Q: How does a small helical protein grip a site that is part greasy helix and part loop, with few charges to pair with? That is the problem posed by ArsD, the arsenical resistance operon trans-acting repressor from the Terrabacteria group.

The target sequence is MKKMIIYEPAMCCSTGLCGVGVDPELLRISTVLASLKKNGIEVERYNLTNAPHEFIKNVEVNQLISKGVDVLPVIVLDGKVVITKRYPTNDEFISMLNVPRSYLGEKPQPAAKDKVTPKNSGGYGCSGGKCC

The starting minibinder, 63 residues long, is SDFKEFERMFGNNPIGRLFVEQLRKWREKLSERAFRRVVRKFMRILRKFYRENGLKINEEEEQ

Computed backbone of the complex, before any changes:
């Protein structure tokens, strides 16, 4: 069973720095992890603000952070560091966790359908109302 | 200043240095009031972390 842990830099909330705006990358990651959880796949997230102790428990992570904050995020798969300095792509989530693409909430649709419809995109901002 | 004191207190430990570096990056993006609030929050977090791990905070006397 594959277990992924994401070690993240300090932050105010899961989508970025409160009062500055939403980081699209962190929004993507939060969305992907929520979809994976719905499909029974849990990915652990530790950040320096909420779980600094976890960063010293993992010897490889502890050694990496001595290089500075720019090494984060660090992704650990089955106890082995596989990515530094960035988050996994959606394709990397699929290959590393051995899950179908549908678990990420993506539906690869061929562009064979030619639909011209107006789209009303109702966007939610920070849903749930909890930031930092 | 609160940030300079934070750096002196926690900059001797790898975890503390990470917080210092993150605050340095955020100083350019936050208002003075927001930055002071984050520094105080991080100070509380690191004091708890240091206490729980038996680490000593570098508290030099004020001159």
């Amino acid at each position: 069973m594959k277990k992924m842990i994401i070690y993240e830099p300090a932050m105010c909330c899961s989508t970025g720095l409160c009062g500055v705006g939403v980081d699209p990358e962190l929004l993507r990651i939060s969305t992907v992890l929520a979809s994976l959880k719905k499909n029974g796949i849990e990915v652990e997230r530790y950040n320096l603000t909420n779980a600094p102790h976890e960063f010293i428990k993992n010897v490889e992570v502890n050694q990496l952070i001595s290089k500075g904050v720019d090494v984060l995020p660090v992704i650990v798969l089955d106890g082995k560091v596989v990515i530094t300095k960035r988050y996994p792509t959606n394709d990397e989530f699929i290959s590393m966790l051995n899950v179908p693409r549908s678990y990420l909430g993506e539906k690869p649709q061929p562009a064979a359908k030619d639909k011209v419809t107006p789209k009303n995109s109702g966007g939610y901002g920070c849903s749930g109302g909890k930031c930092c | 200043s609160d940030f300079k004191e934070f750096e002196r207190m926690f900059g001797n430990n790898p975890i503390g240095r990470l917080f210092v570096e993150q605050l340095r990056k955020w100083r350019e993006k936050l208002s003075e009031r927001a930055f002071r609030r984050v520094v105080r929050k991080f100070m509380r977090i690191l004091r708890k972390f240091y206490r729980e791990n038996g680490l000593k905070i570098n508290e030099e006397e004020e001159q």

A: In general, it has to cover nonpolar side chains without leaving buried backbone groups short of hydrogen bonds. The structures and binding effects discussed here are all computed, with no experimental measurement behind them. Each candidate edits the template, meaning the best binder so far.

Q: Do phenylalanine in place of Glu21 and arginine in place of Asn53 push affinity up or down?

A: Sharply down, by prediction. In the template, Glu21 on helix 2 hydrogen-bonds to the backbone of target Val69, and Asn53 on helix 3 to target His53. Phenylalanine cannot make the first bond, which may matter, but the candidate has no reliable bound model and neither edit is tested alone.

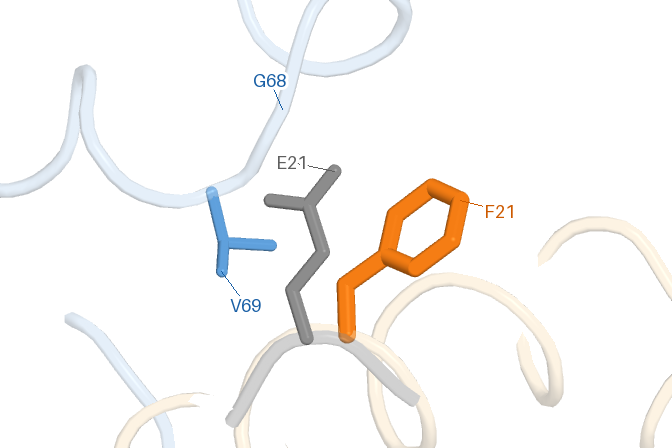
Phenylalanine in place of Glu21 near target Gly68 and Val69, with the old side chain gray, the new one orange and target residues blue. Each close-up shows one of several predicted models, with close polar atoms joined by dashes; some don't hold up in repeat predictions, and the text doesn't count them.

Q: With glycine in place of Gln22, leucine in place of Lys41 and glutamine in place of Phe49, should the binder keep, gain or lose binding?

A: It is likely to lose a great deal. Gln22 and Lys41 only graze the target, whereas Phe49 on helix 3 lies against target Pro52, His53 and Ile56. Losing that ring could hurt, as could glycine loosening helix 2, but this candidate's placement is too uncertain to tell.

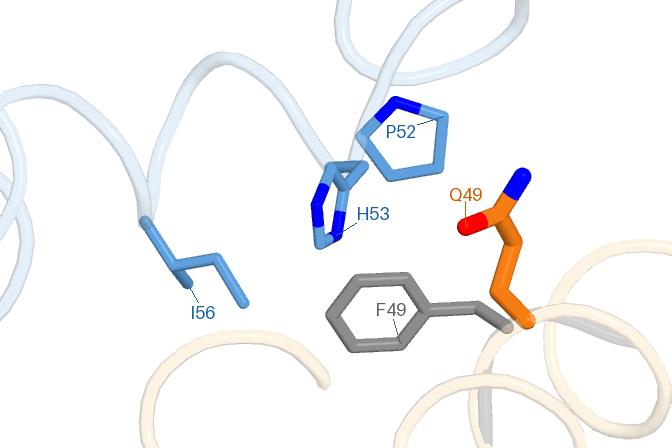
Glutamine in place of Phe49, overlaid on the template's pose, with target Pro52, His53 and Ile56.

Q: What happens with phenylalanine in place of Leu18, tyrosine in place of Leu30 and histidine in place of Ile45?

A: Binding likely falls steeply. Leu18 on helix 2 nestles among target Leu48, Ile65, Gly68 and Val69. The binder's loop residue Leu30 meets target Leu17, and its Ile45 meets target Thr49. Rings may fit poorly where these aliphatic side chains sit, though no dependable complex emerges to show it.

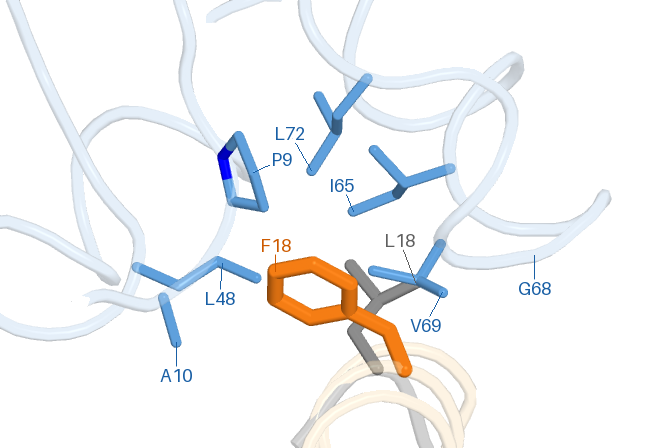
Phenylalanine in place of Leu18, overlaid on the template's pose, with target Leu48, Ile65 and Val69.

Q: Does methionine in place of Lys41 leave binding unchanged?

A: No, predicted binding goes down. Lys41 on helix 3 only brushes target Cys12 and Thr49, and the candidate cannot be placed with confidence. The edit removes a positive charge, but such faint contacts don't explain the loss.

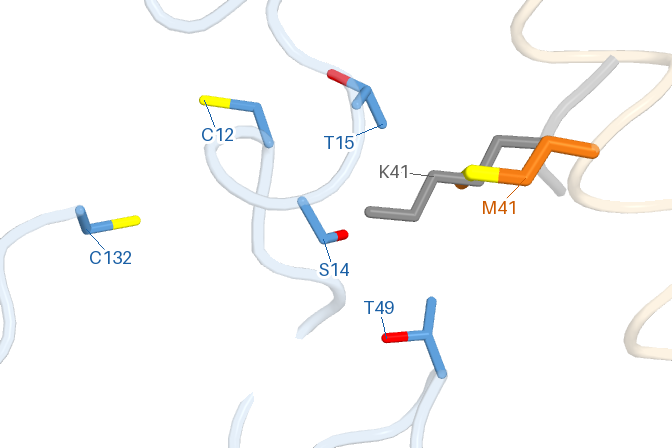
Methionine in place of Lys41, with target Cys12, Thr15 and Thr49.

Q: Which way do histidine in place of Asn13 and leucine in place of Trp26 push affinity?

A: Up, in the prediction, so both edits enter the template. Trp26 on helix 2 covers target Ala10, Met11 and Leu17, while the smaller leucine just skims target Cys18 and Val20. In a binder loop, His13 grazes target Ile56, where asparagine has no lasting contact.

Elsewhere, binder Gln22 now rests on target Pro9 and hydrogen-bonds to the backbone of target Ala10, and binder Leu30 meets target Gly19. Removing the bulky ring may let this target loop settle differently, though the two edits are not separated.

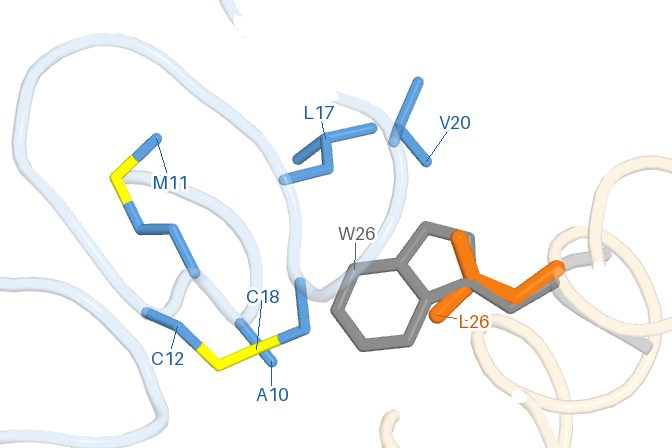
Leucine in place of Trp26, with target Ala10, Met11, Leu17, Cys18 and Val20.

Q: Is methionine in place of Phe19 expected to keep, gain or lose binding?

A: Likely to lose it. On helix 2, methionine retains the ring's contacts with target Leu48 and Thr49 but misses target Ala10. Helix 3 also loses packing against target Cys12 and Cys18. A broad, rigid ring seems to fill this space better than a flexible chain.

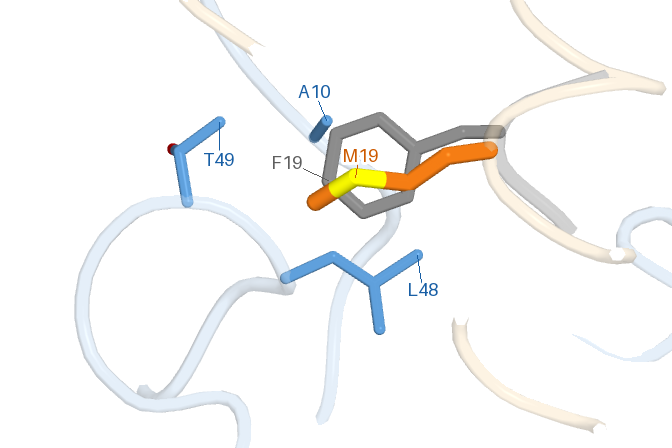
Methionine in place of Phe19, with target Ala10, Leu48 and Thr49.

Q: What happens with methionine in place of Phe6, tryptophan in place of Leu26 and arginine in place of Lys41?

A: Binding likely stays put, and the template stands. Position 6 on helix 1 has no stable target contact either way. Tryptophan covers target Ala10, Met11, Cys12 and Leu17, and arginine trades lysine's packing on target Cys12 for a backbone hydrogen bond. However, binder Gln22 loses its hold on target Pro9 and Ala10, so gains and losses may cancel.

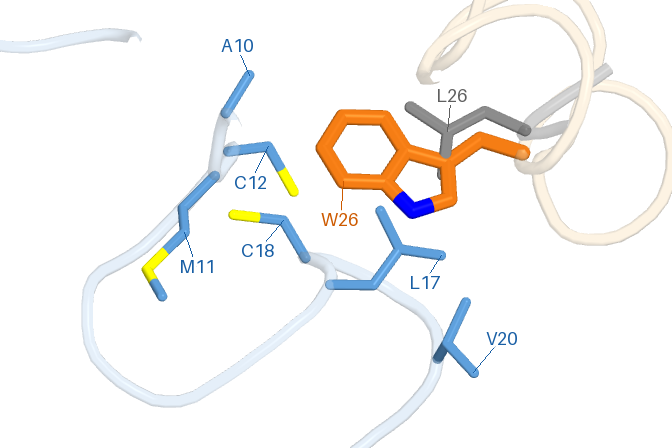
Tryptophan in place of Leu26, with target Ala10, Met11, Cys12 and Leu17.

Q: Do valine in place of Leu18 and phenylalanine in place of Leu30 leave binding unchanged?

A: No, modelled binding drops sharply. The shorter valine no longer reaches target Leu48, position 30 shifts from target Gly19 to Val20, and binder Ile15 comes off target Ile56. An underfilled pocket around position 18 is plausible, but either edit could contribute.

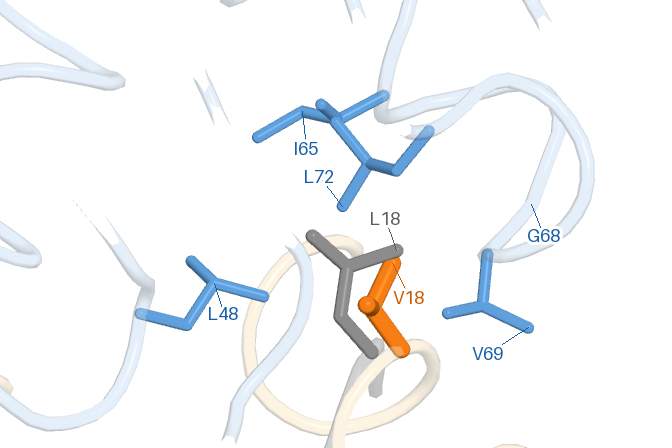
Valine in place of Leu18, with target Leu48, Ile65, Gly68 and Val69.

Q: Do tryptophan in place of Phe19 and tyrosine in place of Phe42 move affinity up or down?

A: Far down, as computed. The template's two phenylalanines converge from helices 2 and 3 on target Ala10 and Thr49. Both replacements add bulk and a polar group, which this shared space may not accommodate. There is no trustworthy bound structure to confirm that.

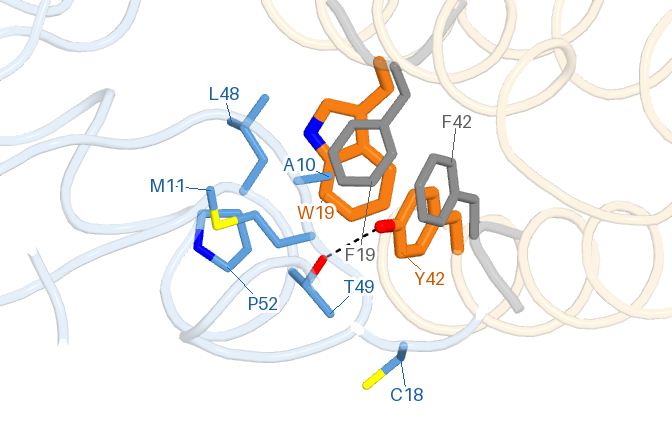
Tryptophan in place of Phe19 and tyrosine in place of Phe42, with target Ala10, Cys18, Leu48 and Thr49.

Q: Is binding kept, gained or lost with tyrosine in place of Leu18, methionine in place of Gln22 and tyrosine in place of Lys41?

A: Much of it is likely lost. Tyrosine may crowd the pocket that binder Leu18 fills, and methionine cannot reproduce glutamine's hydrogen bond to target Ala10. With the binding arrangement unresolved, the fate of position 41's contact with target Cys12 is unknown.

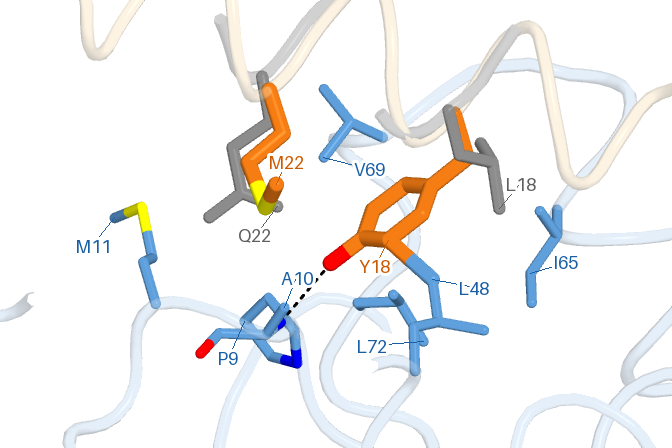
Tyrosine in place of Leu18 and methionine in place of Gln22, with target Pro9, Ala10, Leu48 and Val69.

Q: What becomes of binding with histidine in place of Ile15, isoleucine in place of Leu30 and alanine in place of Val38?

A: It likely drops a long way. In the template, these residues touch target Ile56, Gly19 and Cys18, respectively. A polar ring on helix 2 and a shortened side chain on helix 3 could weaken nonpolar packing, although no convincing pose supports the inference.

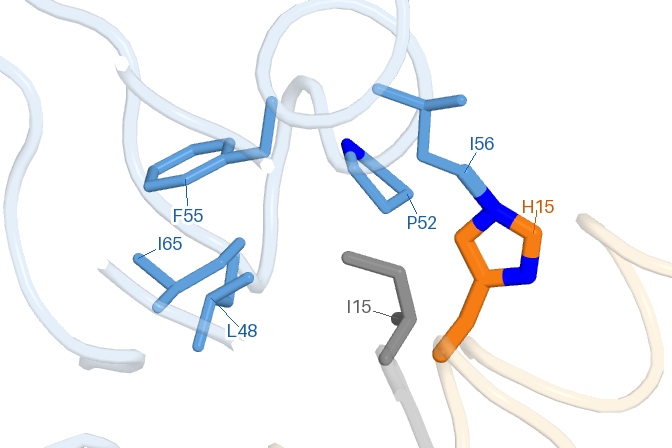
Histidine in place of Ile15, with target Leu48, Phe55 and Ile56.

Q: Is binding unchanged with histidine in place of Lys41 and glutamine in place of Phe49?

A: No, it is expected to be much weaker. Glutamine keeps contact with target Pro52 but gives up target His53 and Ile56, while histidine scarcely reaches target Cys12. Uncovering that target helix is a reasonable explanation, though glutamine again comes with another change.

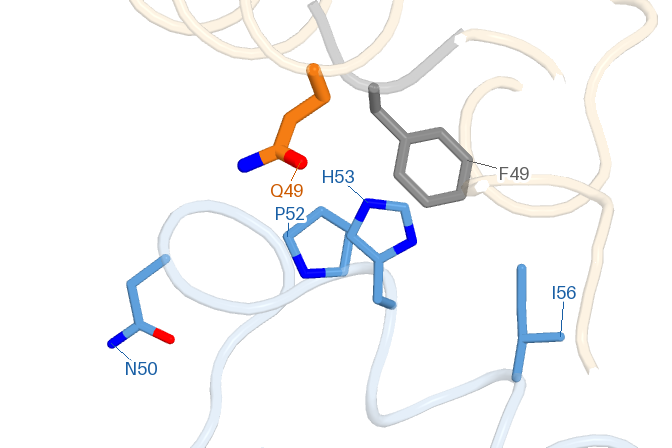
Glutamine in place of Phe49, with target Pro52, His53 and Ile56.

Q: Does valine in place of Pro14 push affinity up or down?

A: Up, by prediction, and valine joins the template. Proline, at the start of helix 2, makes no lasting target contact, whereas valine leans on target Ile65. Extending the hydrophobic patch beside binder Leu18 probably helps, even though binder Phe19 slips off target Ala10.

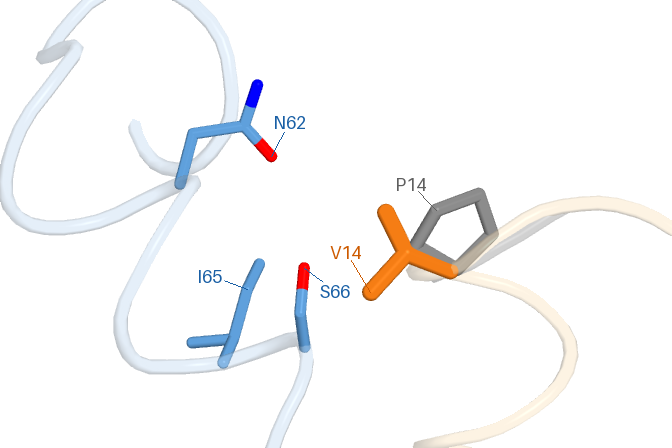
Valine in place of Pro14, with target Asn62, Ile65 and Ser66.

Q: Should arginine in place of Gln22 keep, gain or lose binding?

A: A large loss is likely. From helix 2, glutamine fits against target Pro9 and Ala10 and hydrogen-bonds to the latter's backbone. Arginine can also donate hydrogen bonds, but may be too long, or its charge too costly to bury. Its own contacts cannot be modelled reliably.

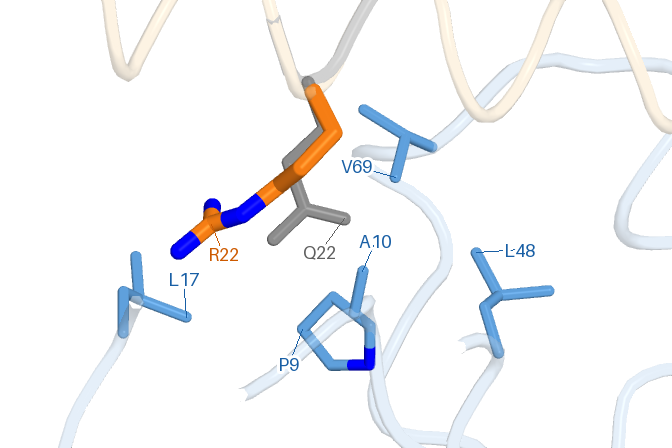
Arginine in place of Gln22, overlaid on the template's pose, with target Pro9, Ala10 and Val69.

Q: What happens with alanine in place of Leu30?

A: Binding likely stays about level, so the template keeps leucine. This loop position loses target Gly19, and helix 3 releases target Cys18. Meanwhile, binder Phe19, Gln22 and Leu26 pick up target Ala10, Val69 and Leu17, respectively, which may compensate.

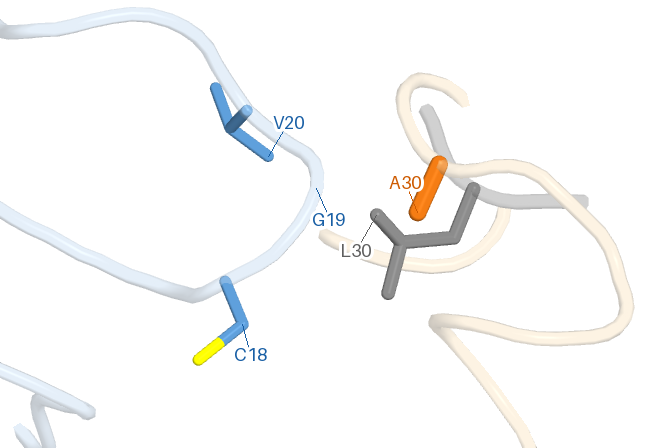
Alanine in place of Leu30, with target Cys18, Gly19 and Val20.

Q: Do alanine in place of Leu18 and methionine in place of Phe49 leave binding unchanged?

A: No, computed binding falls heavily. Alanine hardly reaches target Leu48 and Val69, and methionine holds only target Pro52. Binder Glu21 also ends up near target Asp70, a like charge. Thinner packing at both sites probably matters, with repulsion perhaps adding to it.

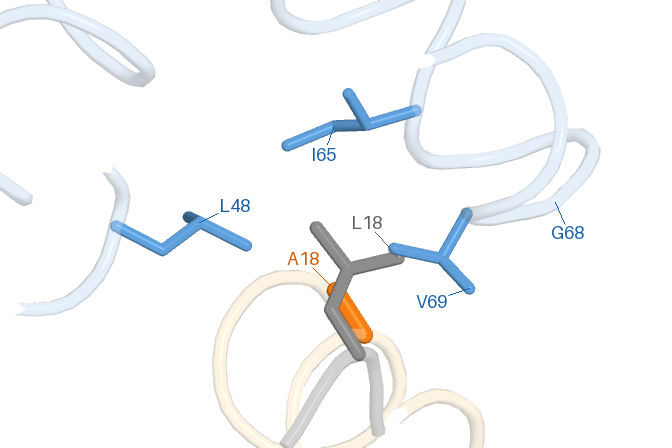
Alanine in place of Leu18, with target Leu48, Ile65, Gly68 and Val69.

Q: Does asparagine in place of Lys25 move affinity up or down?

A: Neither direction, the prediction suggests, and lysine stays. Lys25 on helix 2 forms a salt bridge with target Asp70, while asparagine merely brushes target Val69. The bridge may be worth little because water competes for both charges.

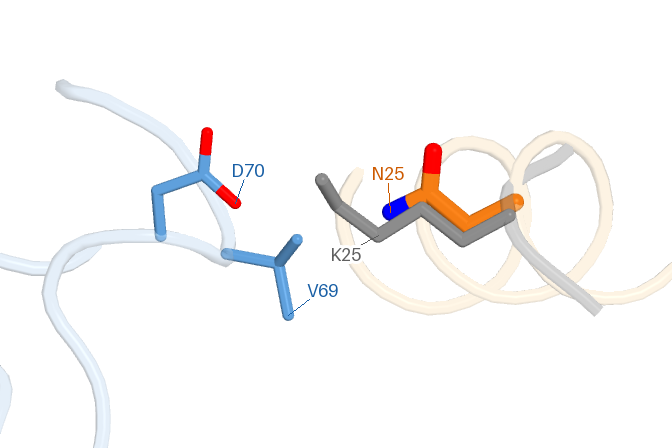
Asparagine in place of Lys25, with target Val69 and Asp70.

Q: With arginine in place of Ala34 and glycine in place of Asn58, should the candidate keep, gain or lose binding?

A: It is likely to keep it, and neither edit is carried forward. Position 34 on helix 3 and position 58 in a loop make no persistent target contact before or after, which fits the outcome.

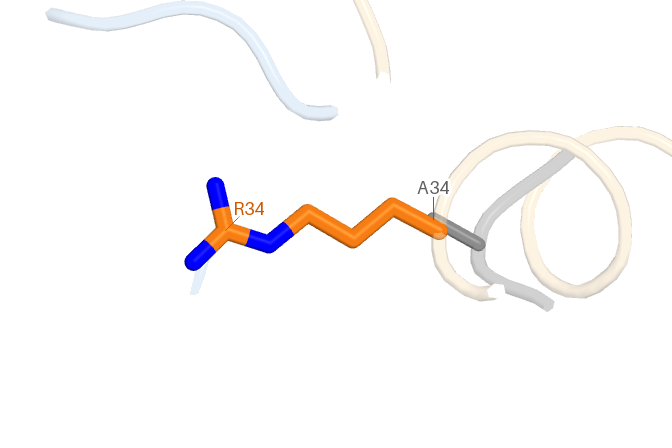
Arginine in place of Ala34, with no target residue close enough to draw.

Q: What happens with isoleucine in place of Val20, arginine in place of Ala34 and tyrosine in place of Lys41?

A: Binding likely goes up, and all three enter the template. Tyrosine lies against target Leu17, where lysine meets target Cys12, and Arg34 now reaches target Gly19. Position 20 on helix 2 has no steady partner on the target either way. Binder Phe19 regains target Ala10, binder Gln22 adds target Val69, and binder Leu30 takes over target Cys18 from binder Phe42. Helix 3 may cover the target loop better, but no single edit can take the credit.

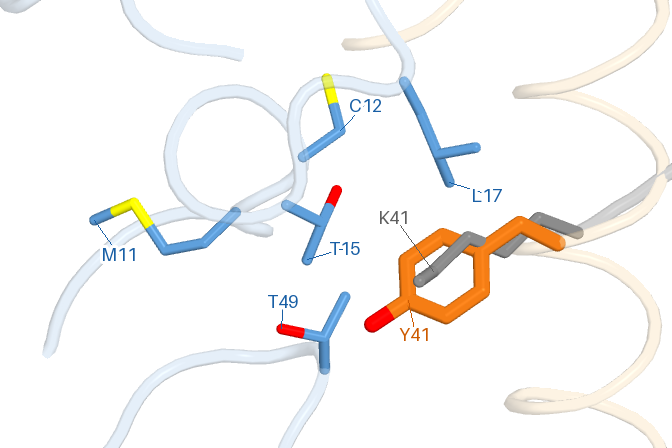
Tyrosine in place of Lys41, with target Cys12, Thr15 and Leu17.

Q: Which design is best overall?

A: This latest template, which has a confidently modelled interface and is predicted to bind far better than the start. It carries His13, Val14, Ile20, Leu26, Arg34 and Tyr41.

Its sequence is SDFKEFERMFGNHVIGRLFIEQLRKLREKLSERRFRRVVRYFMRILRKFYRENGLKINEEEEQ

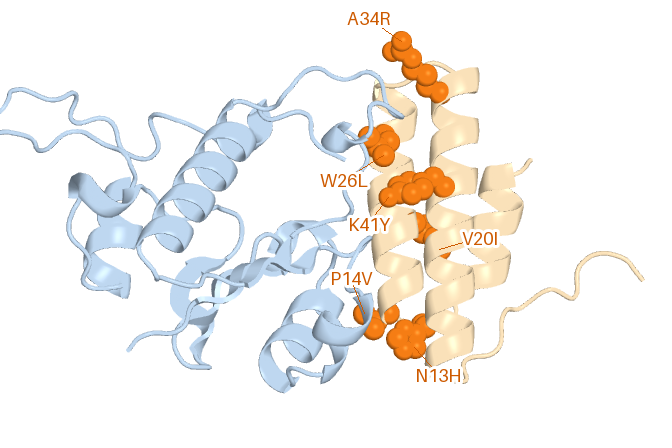
The whole final complex, with the target pale blue, the binder pale orange and side chains that differ from the start as orange spheres.

Q: What does this target want from a binder?

A: The predictions favor a closely fitted nonpolar face across two helices. On binder helix 2, that means aliphatic Val14 and Ile15 against target Ile65 and Ile56, Leu18 reaching from target Leu48 to Val69, and aromatic Phe19 over target Ala10, Leu48 and Thr49. On helix 3, it means Phe42 and Ile45 at target Thr49, and Phe49 across target Pro52, His53 and Ile56.

They also favor binder Gln22 as a neutral partner for the backbone of target Ala10, a bond seen with leucine at position 26 and absent with tryptophan. Binder Glu21 keeps its bond to the backbone of target Val69, and binder Arg34 and Tyr41 help cover the target's loop. The binder's Leu30 side chain and Lys25 salt bridge look dispensable.

The predictions disfavor methionine at binder position 19 or 41 and arginine at 22, each tested alone. On the weaker evidence of combined edits, they also argue against shrinking or enlarging Leu18, enlarging Phe19 and Phe42 together, and giving up the ring of Phe49.